# Point mutations in a minibinder against a Veillonella ABC transporter domain-containing protein

The target is an ABC transporter domain-containing protein from Veillonella.

Target sequence: MTMSNQVQISAATGTVPAIAVENIVVSFEQKDVLKGITWEVPTGAITTLIGPNGCGKSTLLKCITGSVKLINGTIYISGQKASSYSPRSLAQRMAFLPQSPEVPRDMVVEELIYCGRFPHQNWWRNTAGEDRKAVESAMAVTKTMHLRNQPVSSLSGGERQRVWIAMALAQEPDILLLDEPTTYLDINHQFEVMELLRRLNREQGLTVVMVLHELNQAARYSDQVAVLHQGHLAAMGNPKTVMTAELLKTVFSVESVIEEGPDNSPYIKIEGLVP

Starting minibinder sequence: DEEKERKEFREIWKRYSSEFEKKWKELLKENNLEPSMELQFAAMFELYDEAKEEFKERLKERQ

In silico complex, binder last:
Amino acid sequence: MTMSNQVQISAATGTVPAIAVENIVVSFEQKDVLKGITWEVPTGAITTLIGPNGCGKSTLLKCITGSVKLINGTIYISGQKASSYSPRSLAQRMAFLPQSPEVPRDMVVEELIYCGRFPHQNWWRNTAGEDRKAVESAMAVTKTMHLRNQPVSSLSGGERQRVWIAMALAQEPDILLLDEPTTYLDINHQFEVMELLRRLNREQGLTVVMVLHELNQAARYSDQVAVLHQGHLAAMGNPKTVMTAELLKTVFSVESVIEEGPDNSPYIKIEGLVP
Amino acid sequence: DEEKERKEFREIWKRYSSEFEKKWKELLKENNLEPSMELQFAAMFELYDEAKEEFKERLKERQ
């Protein structure tokens, strides 16, 4: 009798990746968007997807969250097929922050953050103490305690983003997925969010996966960068190895100079378009 | 009294949120959708609106 519950293990590392996708093919209206993606997200790392608009970044993230149907391929979360998780069990392991989700108009910050407890609540246990601790811890880490009684609708973009991260942290996930978490923020708030994510990763071991458009954010804050181009995985590795002048020319159609940035990360100076 | 109201709402919310998987499955069926994490937000916020309506009705009944 053959066991059906084999755990997916990385051939490269011999460990269970946080996420693995194998031969992912996706089409919309007869046009292939993802053309056979195989990719792994290491546990405990900050991993970032970058690439030109229309290359498949958001589509790949949406395959992982389940909102896009695969033509082919398999997705594993923590070594198990994604399809084997119930909504509750998946939410206990992985939290997803979409770009700018709408909330009920009168929802208060503490109420939204408390919604993150849904995967831990059940009819046979009193979880009120655990829930309060998780919500208060999330508010403390994200510096949102002083906002707790305000409507979400009244917050600045930076405050709103930290509140959403607090809600995700209240789920107590192992993996946090973020779709463009800094795109609409003022530059100081972009740094606040990125530093918060780095701290969560470094201090709590949170696995972080995000889509970013700003190349220097990806270079500065990522342990691993995956570059998508025309539906293919064009490169993957640490930022210094991956984010070269040649890659930027080939994939992003820009001329650049790569300099040494903070903490020995690359800093990309864009000089113009490729002719 | 504000603290009592918040505690009361949290108890109502706990009852509604226990129906999360049922609400999520209803959304899948009604919309012919595959399971996705995005639908958890829809299910959660629909349940929140229902819980808030019950809470408002309880407050009205005290007056």

All structures and binding effects described here are computed predictions that would need to be confirmed by experiment.

## Trial 1: K56N

K56N is predicted to leave the binder's hold on the target as it is in the starting design. Neither lysine nor asparagine at this position in the binder's second helix keeps a steady contact with the target, which probably explains why the charge is dispensable. The starting sequence remains the working design.

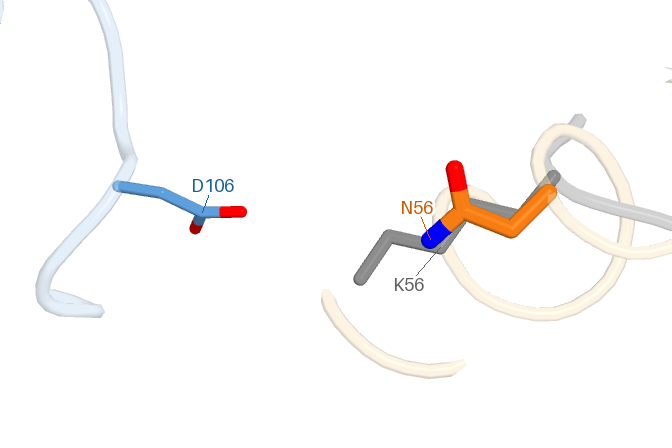
K56N near target D106, with the old side chain in gray, the new one in orange and the target in blue. Only one of the repeated predictions is pictured each time, with dashes for its possible hydrogen bonds; the description keeps to bonds found in a majority of the models.

## Trial 2: F9N

Carrying F9N, the modeled complex appears far less stable than that of the working design. F9, in the binder's first helix, packs against target E111, whereas the asparagine variant cannot be placed on the target with confidence. The ring may support the binder's own helix packing as well as the interface, a role poorly suited to a small polar residue. F9 is retained.

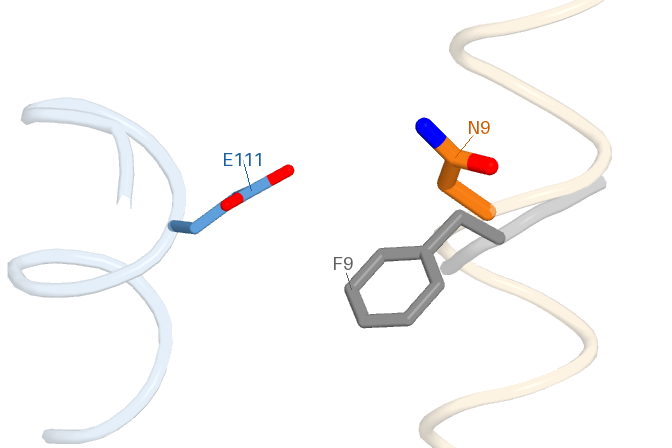
F9N beside target E111, with the variant laid onto the earlier design's pose.

## Trial 3: W13M

The predicted effect of W13M on binding is neutral. W13, in the binder's first helix, rests on target C115, while methionine lies against target F118. Binder S17 gains contact with target F118 and Q121, and binder S18 with target W123, as binder Q40 leaves F118. These exchanges seem to balance, and the mutation is not carried forward.

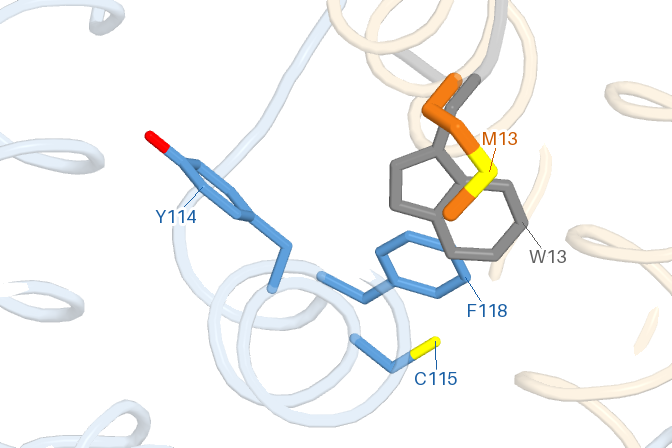
W13M with target Y114, C115 and F118.

## Trial 4: Q40R

The modeled complex suggests that Q40R tightens binding relative to the working design. Q40, in the binder's second helix, packs on target F118, whereas arginine only grazes target A91, F118 and P119. Binder W13, S17 and E21 now all meet F118, although binder M37 loses target A95. The gain may come from this closer seating of the first helix more than from arginine's own contacts. Q40R joins the working design.

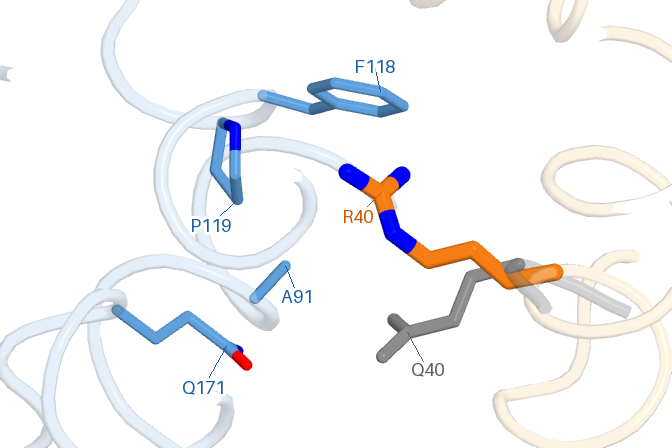
Q40R with target A91, F118, P119 and Q171.

## Trial 5: Y48K

Between Y48K and the working design, the predicted binding advantage lies heavily with the working design. Y48, in the binder's second helix, packs against target P104, D106, M107 and E111, and hydrogen-bonds to E111 and the D106 backbone. With lysine, no reliable binding arrangement emerges. A positive charge might seem to suit these acidic neighbors, but it evidently cannot replace a rigid ring bearing a well-placed hydroxyl. Y48 stays.

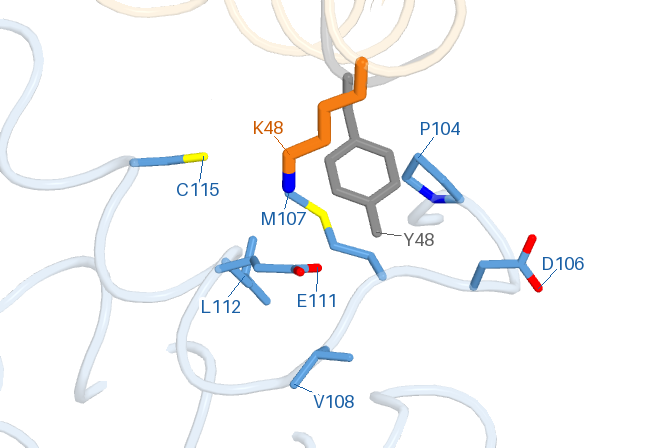
Y48K laid onto the earlier design's pose, with target P104, D106, M107, E111 and their neighbors.

## Trial 6: F41Y

F41Y leaves the predicted grip on the target about the same. F41, in the binder's second helix, sits among target F96, P98, W164 and M167. Tyrosine preserves the packing on P98, W164 and M167 and trades that on F96 for a hydrogen bond to its backbone. Elsewhere, binder R10 loses a hydrogen bond to target N149. This hydrophobic site appears to accept a hydroxyl without rewarding it, and F41 is kept.

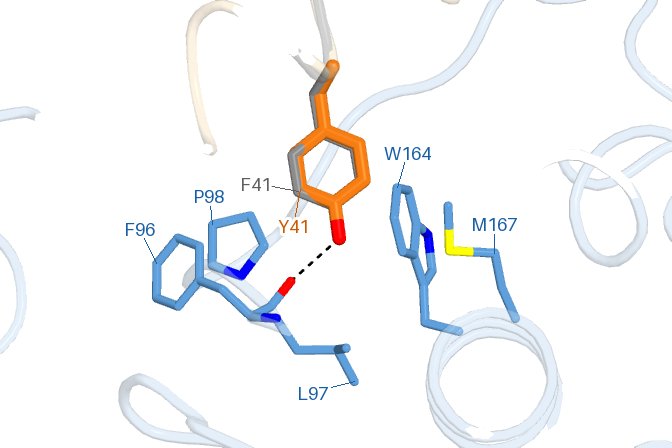
F41Y with target F96, L97, P98, W164 and M167.

## Trial 7: M37A

With M37A, the computed complex looks about as stable as that of the working design. M37, at the start of the binder's second helix, packs on target T65, L90, M94 and F96 and forms a backbone-to-backbone hydrogen bond with T65. Alanine touches only target F96 and P98. Binder E38 also loses its hydrogen bonds to target T65 and S67, and binder S36 leaves target G66. The contacts do not explain why these losses cost so little. M37 remains.

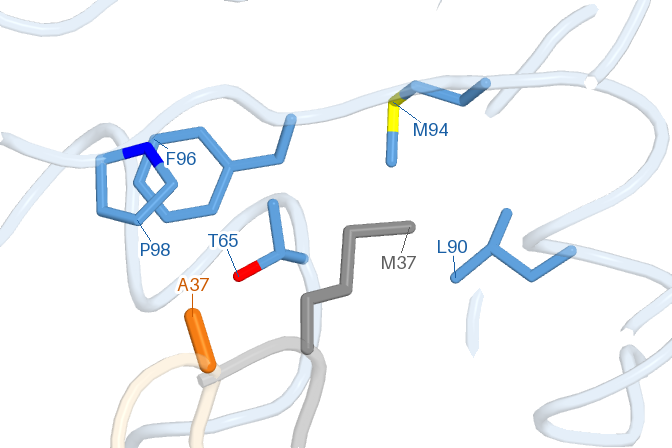
M37A with target T65, L90, M94, F96 and P98.

## Trial 8: R40F

R40F is predicted to be neutral for binding. Where arginine makes only light contact, phenylalanine packs on target P87, R88, F118 and P119, and the binder shifts position. Binder E21 gains a salt bridge with target R88, and binder F41 reaches target A91 and P119. In exchange, binder F9 and W13 leave target E111, and binder R10 loses its bond to target N149. Better local packing thus seems to be offset along the first helix. R40 is retained.

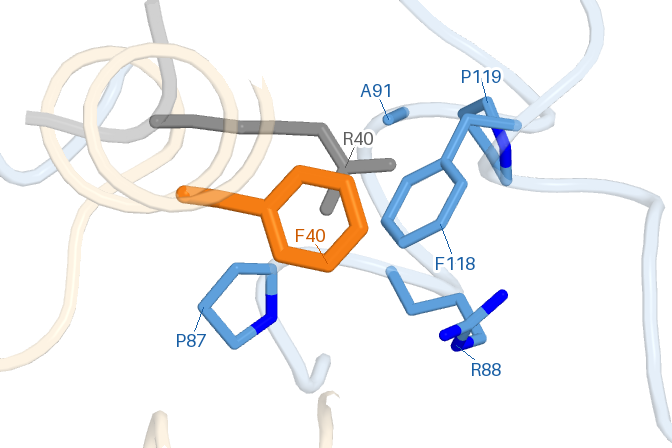
R40F with target P87, R88, A91, F118 and P119.

## Trial 9: F45L

The model suggests that F45L loosens binding substantially. F45, in the binder's second helix, spans a hydrophobic patch formed by target V103, P104, M107, L112 and W164, but leucine reaches only M107. Binder W13 also loses target E111, and binder E21 loses target F118. A new salt bridge between binder K52 and target E111 does not compensate. The patch appears to need the reach and flat face of the ring, so F45 stays.

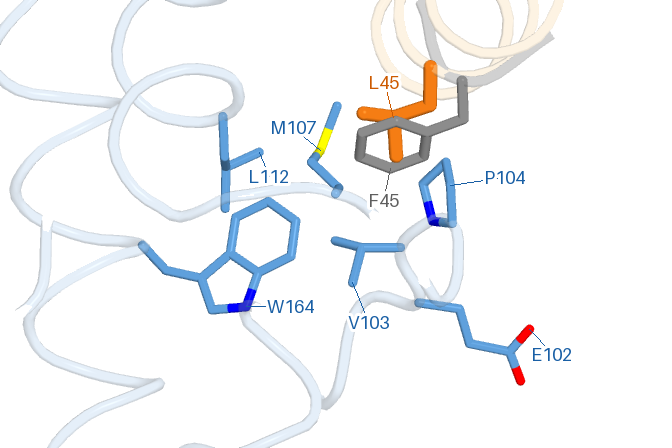
F45L with target E102, V103, P104, M107, L112 and W164.

## Trial 10: E38W

E38W against the working design gives a large predicted advantage to the working design. E38, early in the binder's second helix, hydrogen-bonds to target T65 and S67 and packs on target F96. Tryptophan instead lies against target P98, P101 and W164. Binder R40 and D49 pick up contacts, but binder W13 loses target E111 and binder E21 loses target R88 and F118. Since M37A shed the same hydrogen bonds at little cost, the bulky ring disturbing the fit is the likelier cause. E38 is kept.

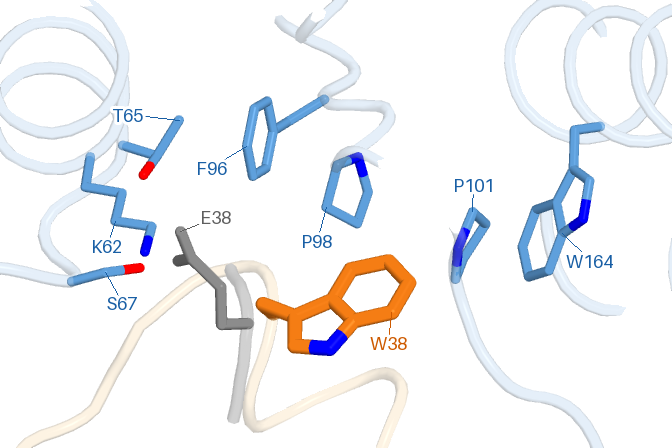
E38W with target T65, S67, F96, P98, P101 and W164.

## Trial 11: W24H

W24H is predicted to give the binder a tighter hold on the target. W24, in the binder's first helix, only brushes target P87, and histidine has no steady target contact. Binder E38 gains packing on target S67 and binder R40 on target A91, while the bond from binder R10 to target N149 disappears. The benefit looks indirect, with the smaller ring perhaps letting nearby residues settle closer. W24H enters the working design alongside Q40R.

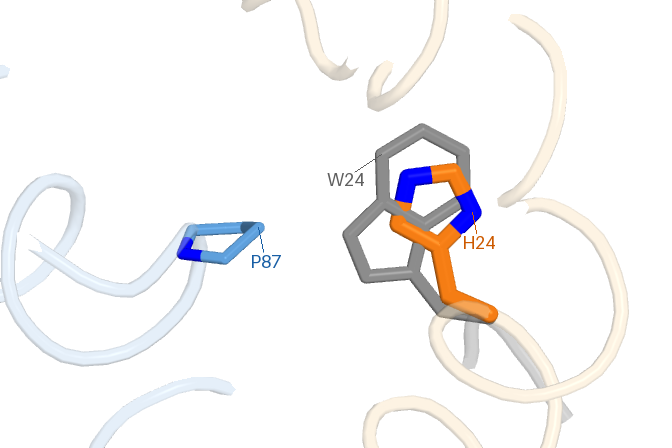
W24H near target P87.

## Trial 12: F45I

Carrying F45I, the predicted complex is much less stable than that of the working design. Isoleucine keeps target V103 and P104 but gives up E102, M107, L112 and W164. The loss spreads along the second helix, as binder F41 leaves target F96 and P98 and binder M44 leaves target M167. Together with F45L, this suggests that hydrophobicity alone is insufficient, since each branched side chain covers only part of the patch. F45 is again retained.

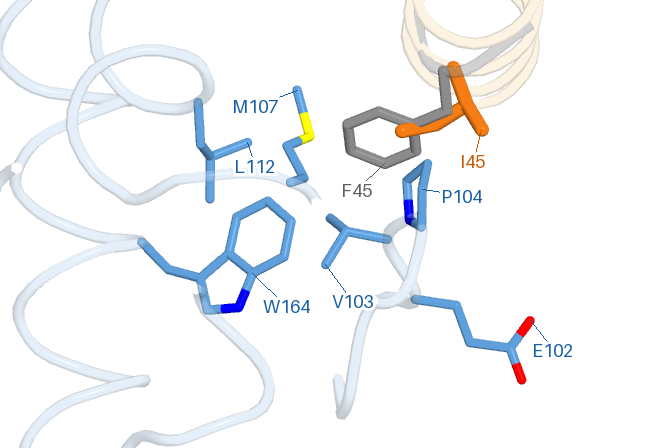
F45I with target E102, V103, P104, M107, L112 and W164.

## Trial 13: K52H

The computed effect of K52H on binding is strongly unfavorable. K52, in the binder's second helix, has only a glancing contact with target D106, whereas histidine both packs against it and hydrogen-bonds to it. The contacts therefore do not account for the result. One possibility is that this acidic loop residue favors lysine's positive charge, which histidine largely lacks at neutral pH. K52 stays.

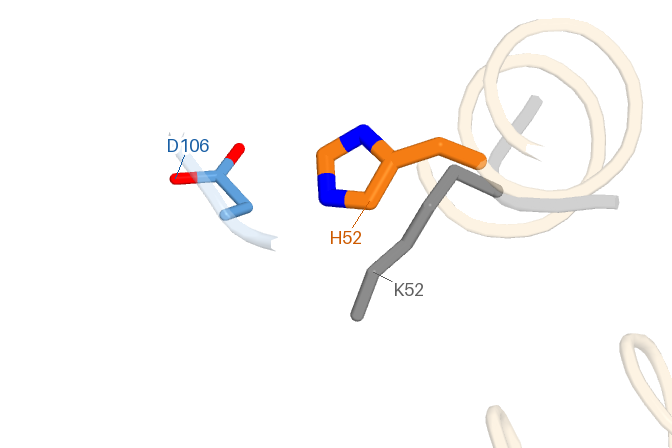
K52H beside target D106.

## Trial 14: P35N

Modeling indicates that P35N strengthens binding relative to the working design. Position 35 lies in the loop between the binder's helices, and both proline and asparagine pack on target P87. Binder H24 and L28 now also meet P87, and binder N32 gains a backbone hydrogen bond with target K69. Binder W13, S36 and E38 lose packing on target E111, G66 and S67, respectively. Releasing proline's backbone constraint may let this end of the binder fit better. P35N is added to the working design.

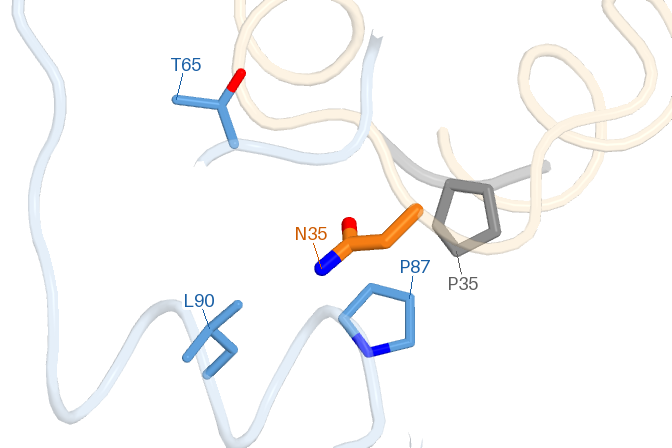
P35N with target T65, P87 and L90.

## Trial 15: L33E

Comparing L33E with the working design, the predicted advantage goes to the working design. L33, in the binder's loop, packs against target S67 and K69. Glutamate makes only faint contact with S67 and forms no salt bridge with K69, and binder S36 also loses its packing on S67. Nonpolar contact with this target loop seems more useful than an opposite charge. L33 is kept.

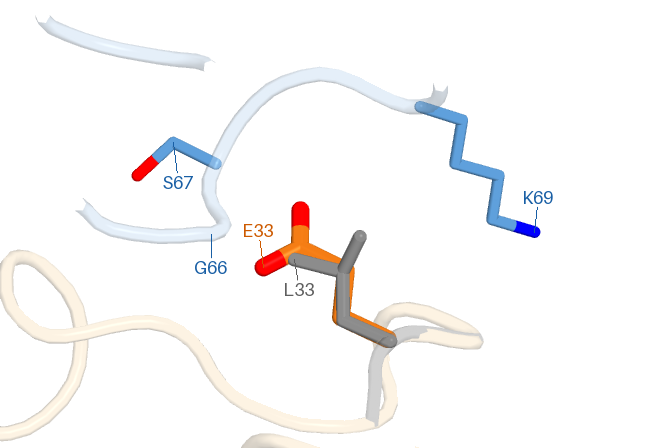
L33E with target G66, S67 and K69.

## Trial 16: L28V

L28V is expected to leave the binder's hold essentially unchanged. L28, late in the binder's first helix, rests on target P87, while the shorter valine makes no lasting target contact. Binder Y48 also loses its hydrogen bond to the backbone of target D106. Neither interaction appears decisive, perhaps because other binder residues still cover both sites. The mutation is not adopted.

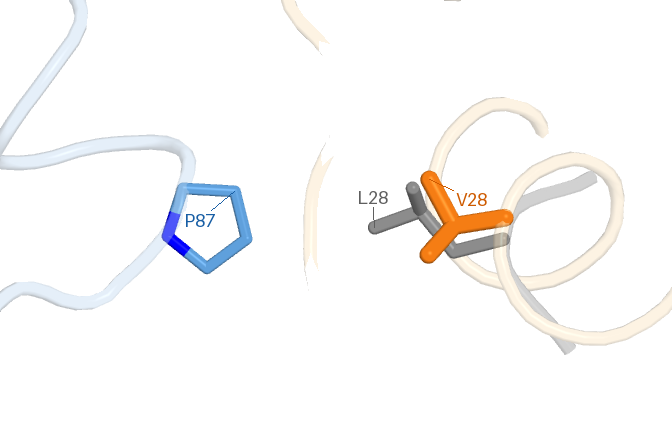
L28V near target P87.

## Trial 17: M44A

With M44A, the modeled complex appears as stable as that of the working design. M44, in the binder's second helix, packs on target C115, F118 and M167. Alanine only skims C115 and F118, and binder L28 loses contact with target P87. Despite its central location, the methionine seems to contribute little, possibly because the surrounding aromatic residues hold the helix in place. M44 remains.

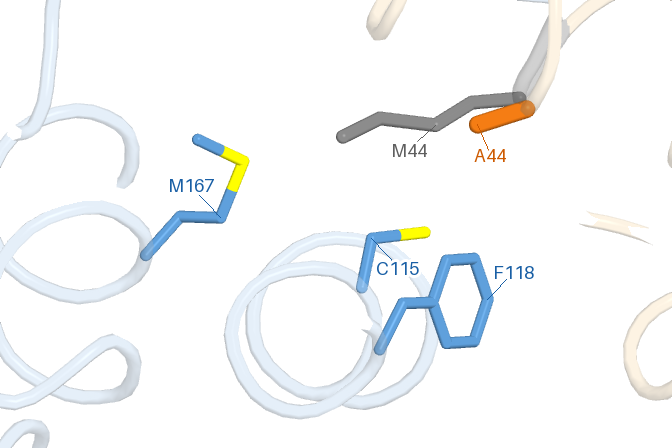
M44A with target C115, F118 and M167.

## Trial 18: R40Y

R40Y is predicted to be highly unfavorable for binding. Arginine packs on target A91, whereas tyrosine packs on target P119 and hydrogen-bonds to the backbone of target C115. Binder E21 gains a salt bridge with target R88, but binder K56 comes close to the like-charged target R105. Because phenylalanine was tolerated here, a ring alone is an unlikely cause. Burying the hydroxyl or the charge repulsion may contribute, although R40F was tested before W24H and P35N were present. R40 is retained.

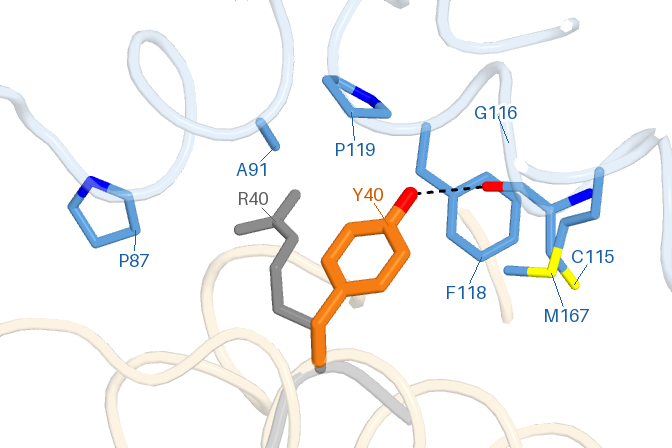
R40Y with target A91, C115, F118, P119 and their neighbors.

## The final design and what the target favors

The best design overall carries W24H, P35N and Q40R, and is predicted to bind far better than the starting design, with a confidently modeled interface.

Final sequence: DEEKERKEFREIWKRYSSEFEKKHKELLKENNLENSMELRFAAMFELYDEAKEEFKERLKERQ

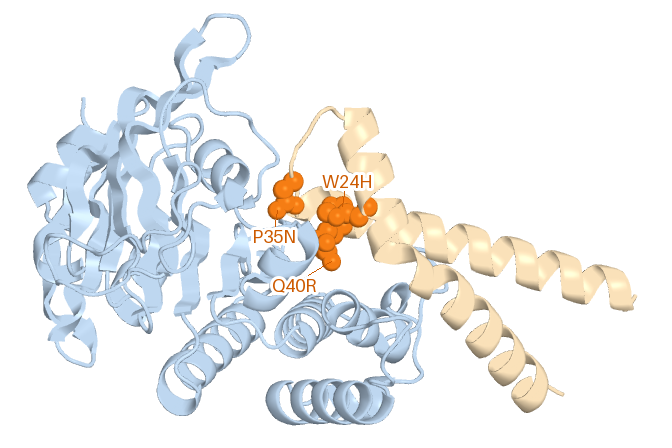
The final complex, with the target in pale blue, the binder in pale orange and the side chains that differ from the start as orange spheres.

The predictions favor an interface built on aromatic residues in the binder's second helix. Position 45 needs phenylalanine, rather than leucine or isoleucine, to cover target V103, P104, M107, L112 and W164. Position 48 favors tyrosine, which combines packing with hydrogen bonding around target D106 and E111. Position 41 accepts either phenylalanine or tyrosine against target P98, W164 and M167.

Around this core, the models favor binder E38 at target T65 and S67, binder L33 at target S67 and K69, and binder K52, which forms a salt bridge with target D106 in the final complex. They also favor arginine at binder position 40, histidine at 24 and asparagine at 35, all of which seem to act mainly through the fit of other residues near target P87, A91 and F118. Binder positions 13, 28, 37, 44 and 56 each tolerate the smaller residue tried.

The predictions argue against asparagine at binder position 9, glutamate at 33, tryptophan at 38, tyrosine at 40, lysine at 48 and histidine at 52. They give no reason to pursue a new hydrogen bond or salt bridge at the expense of aromatic packing or the overall fit.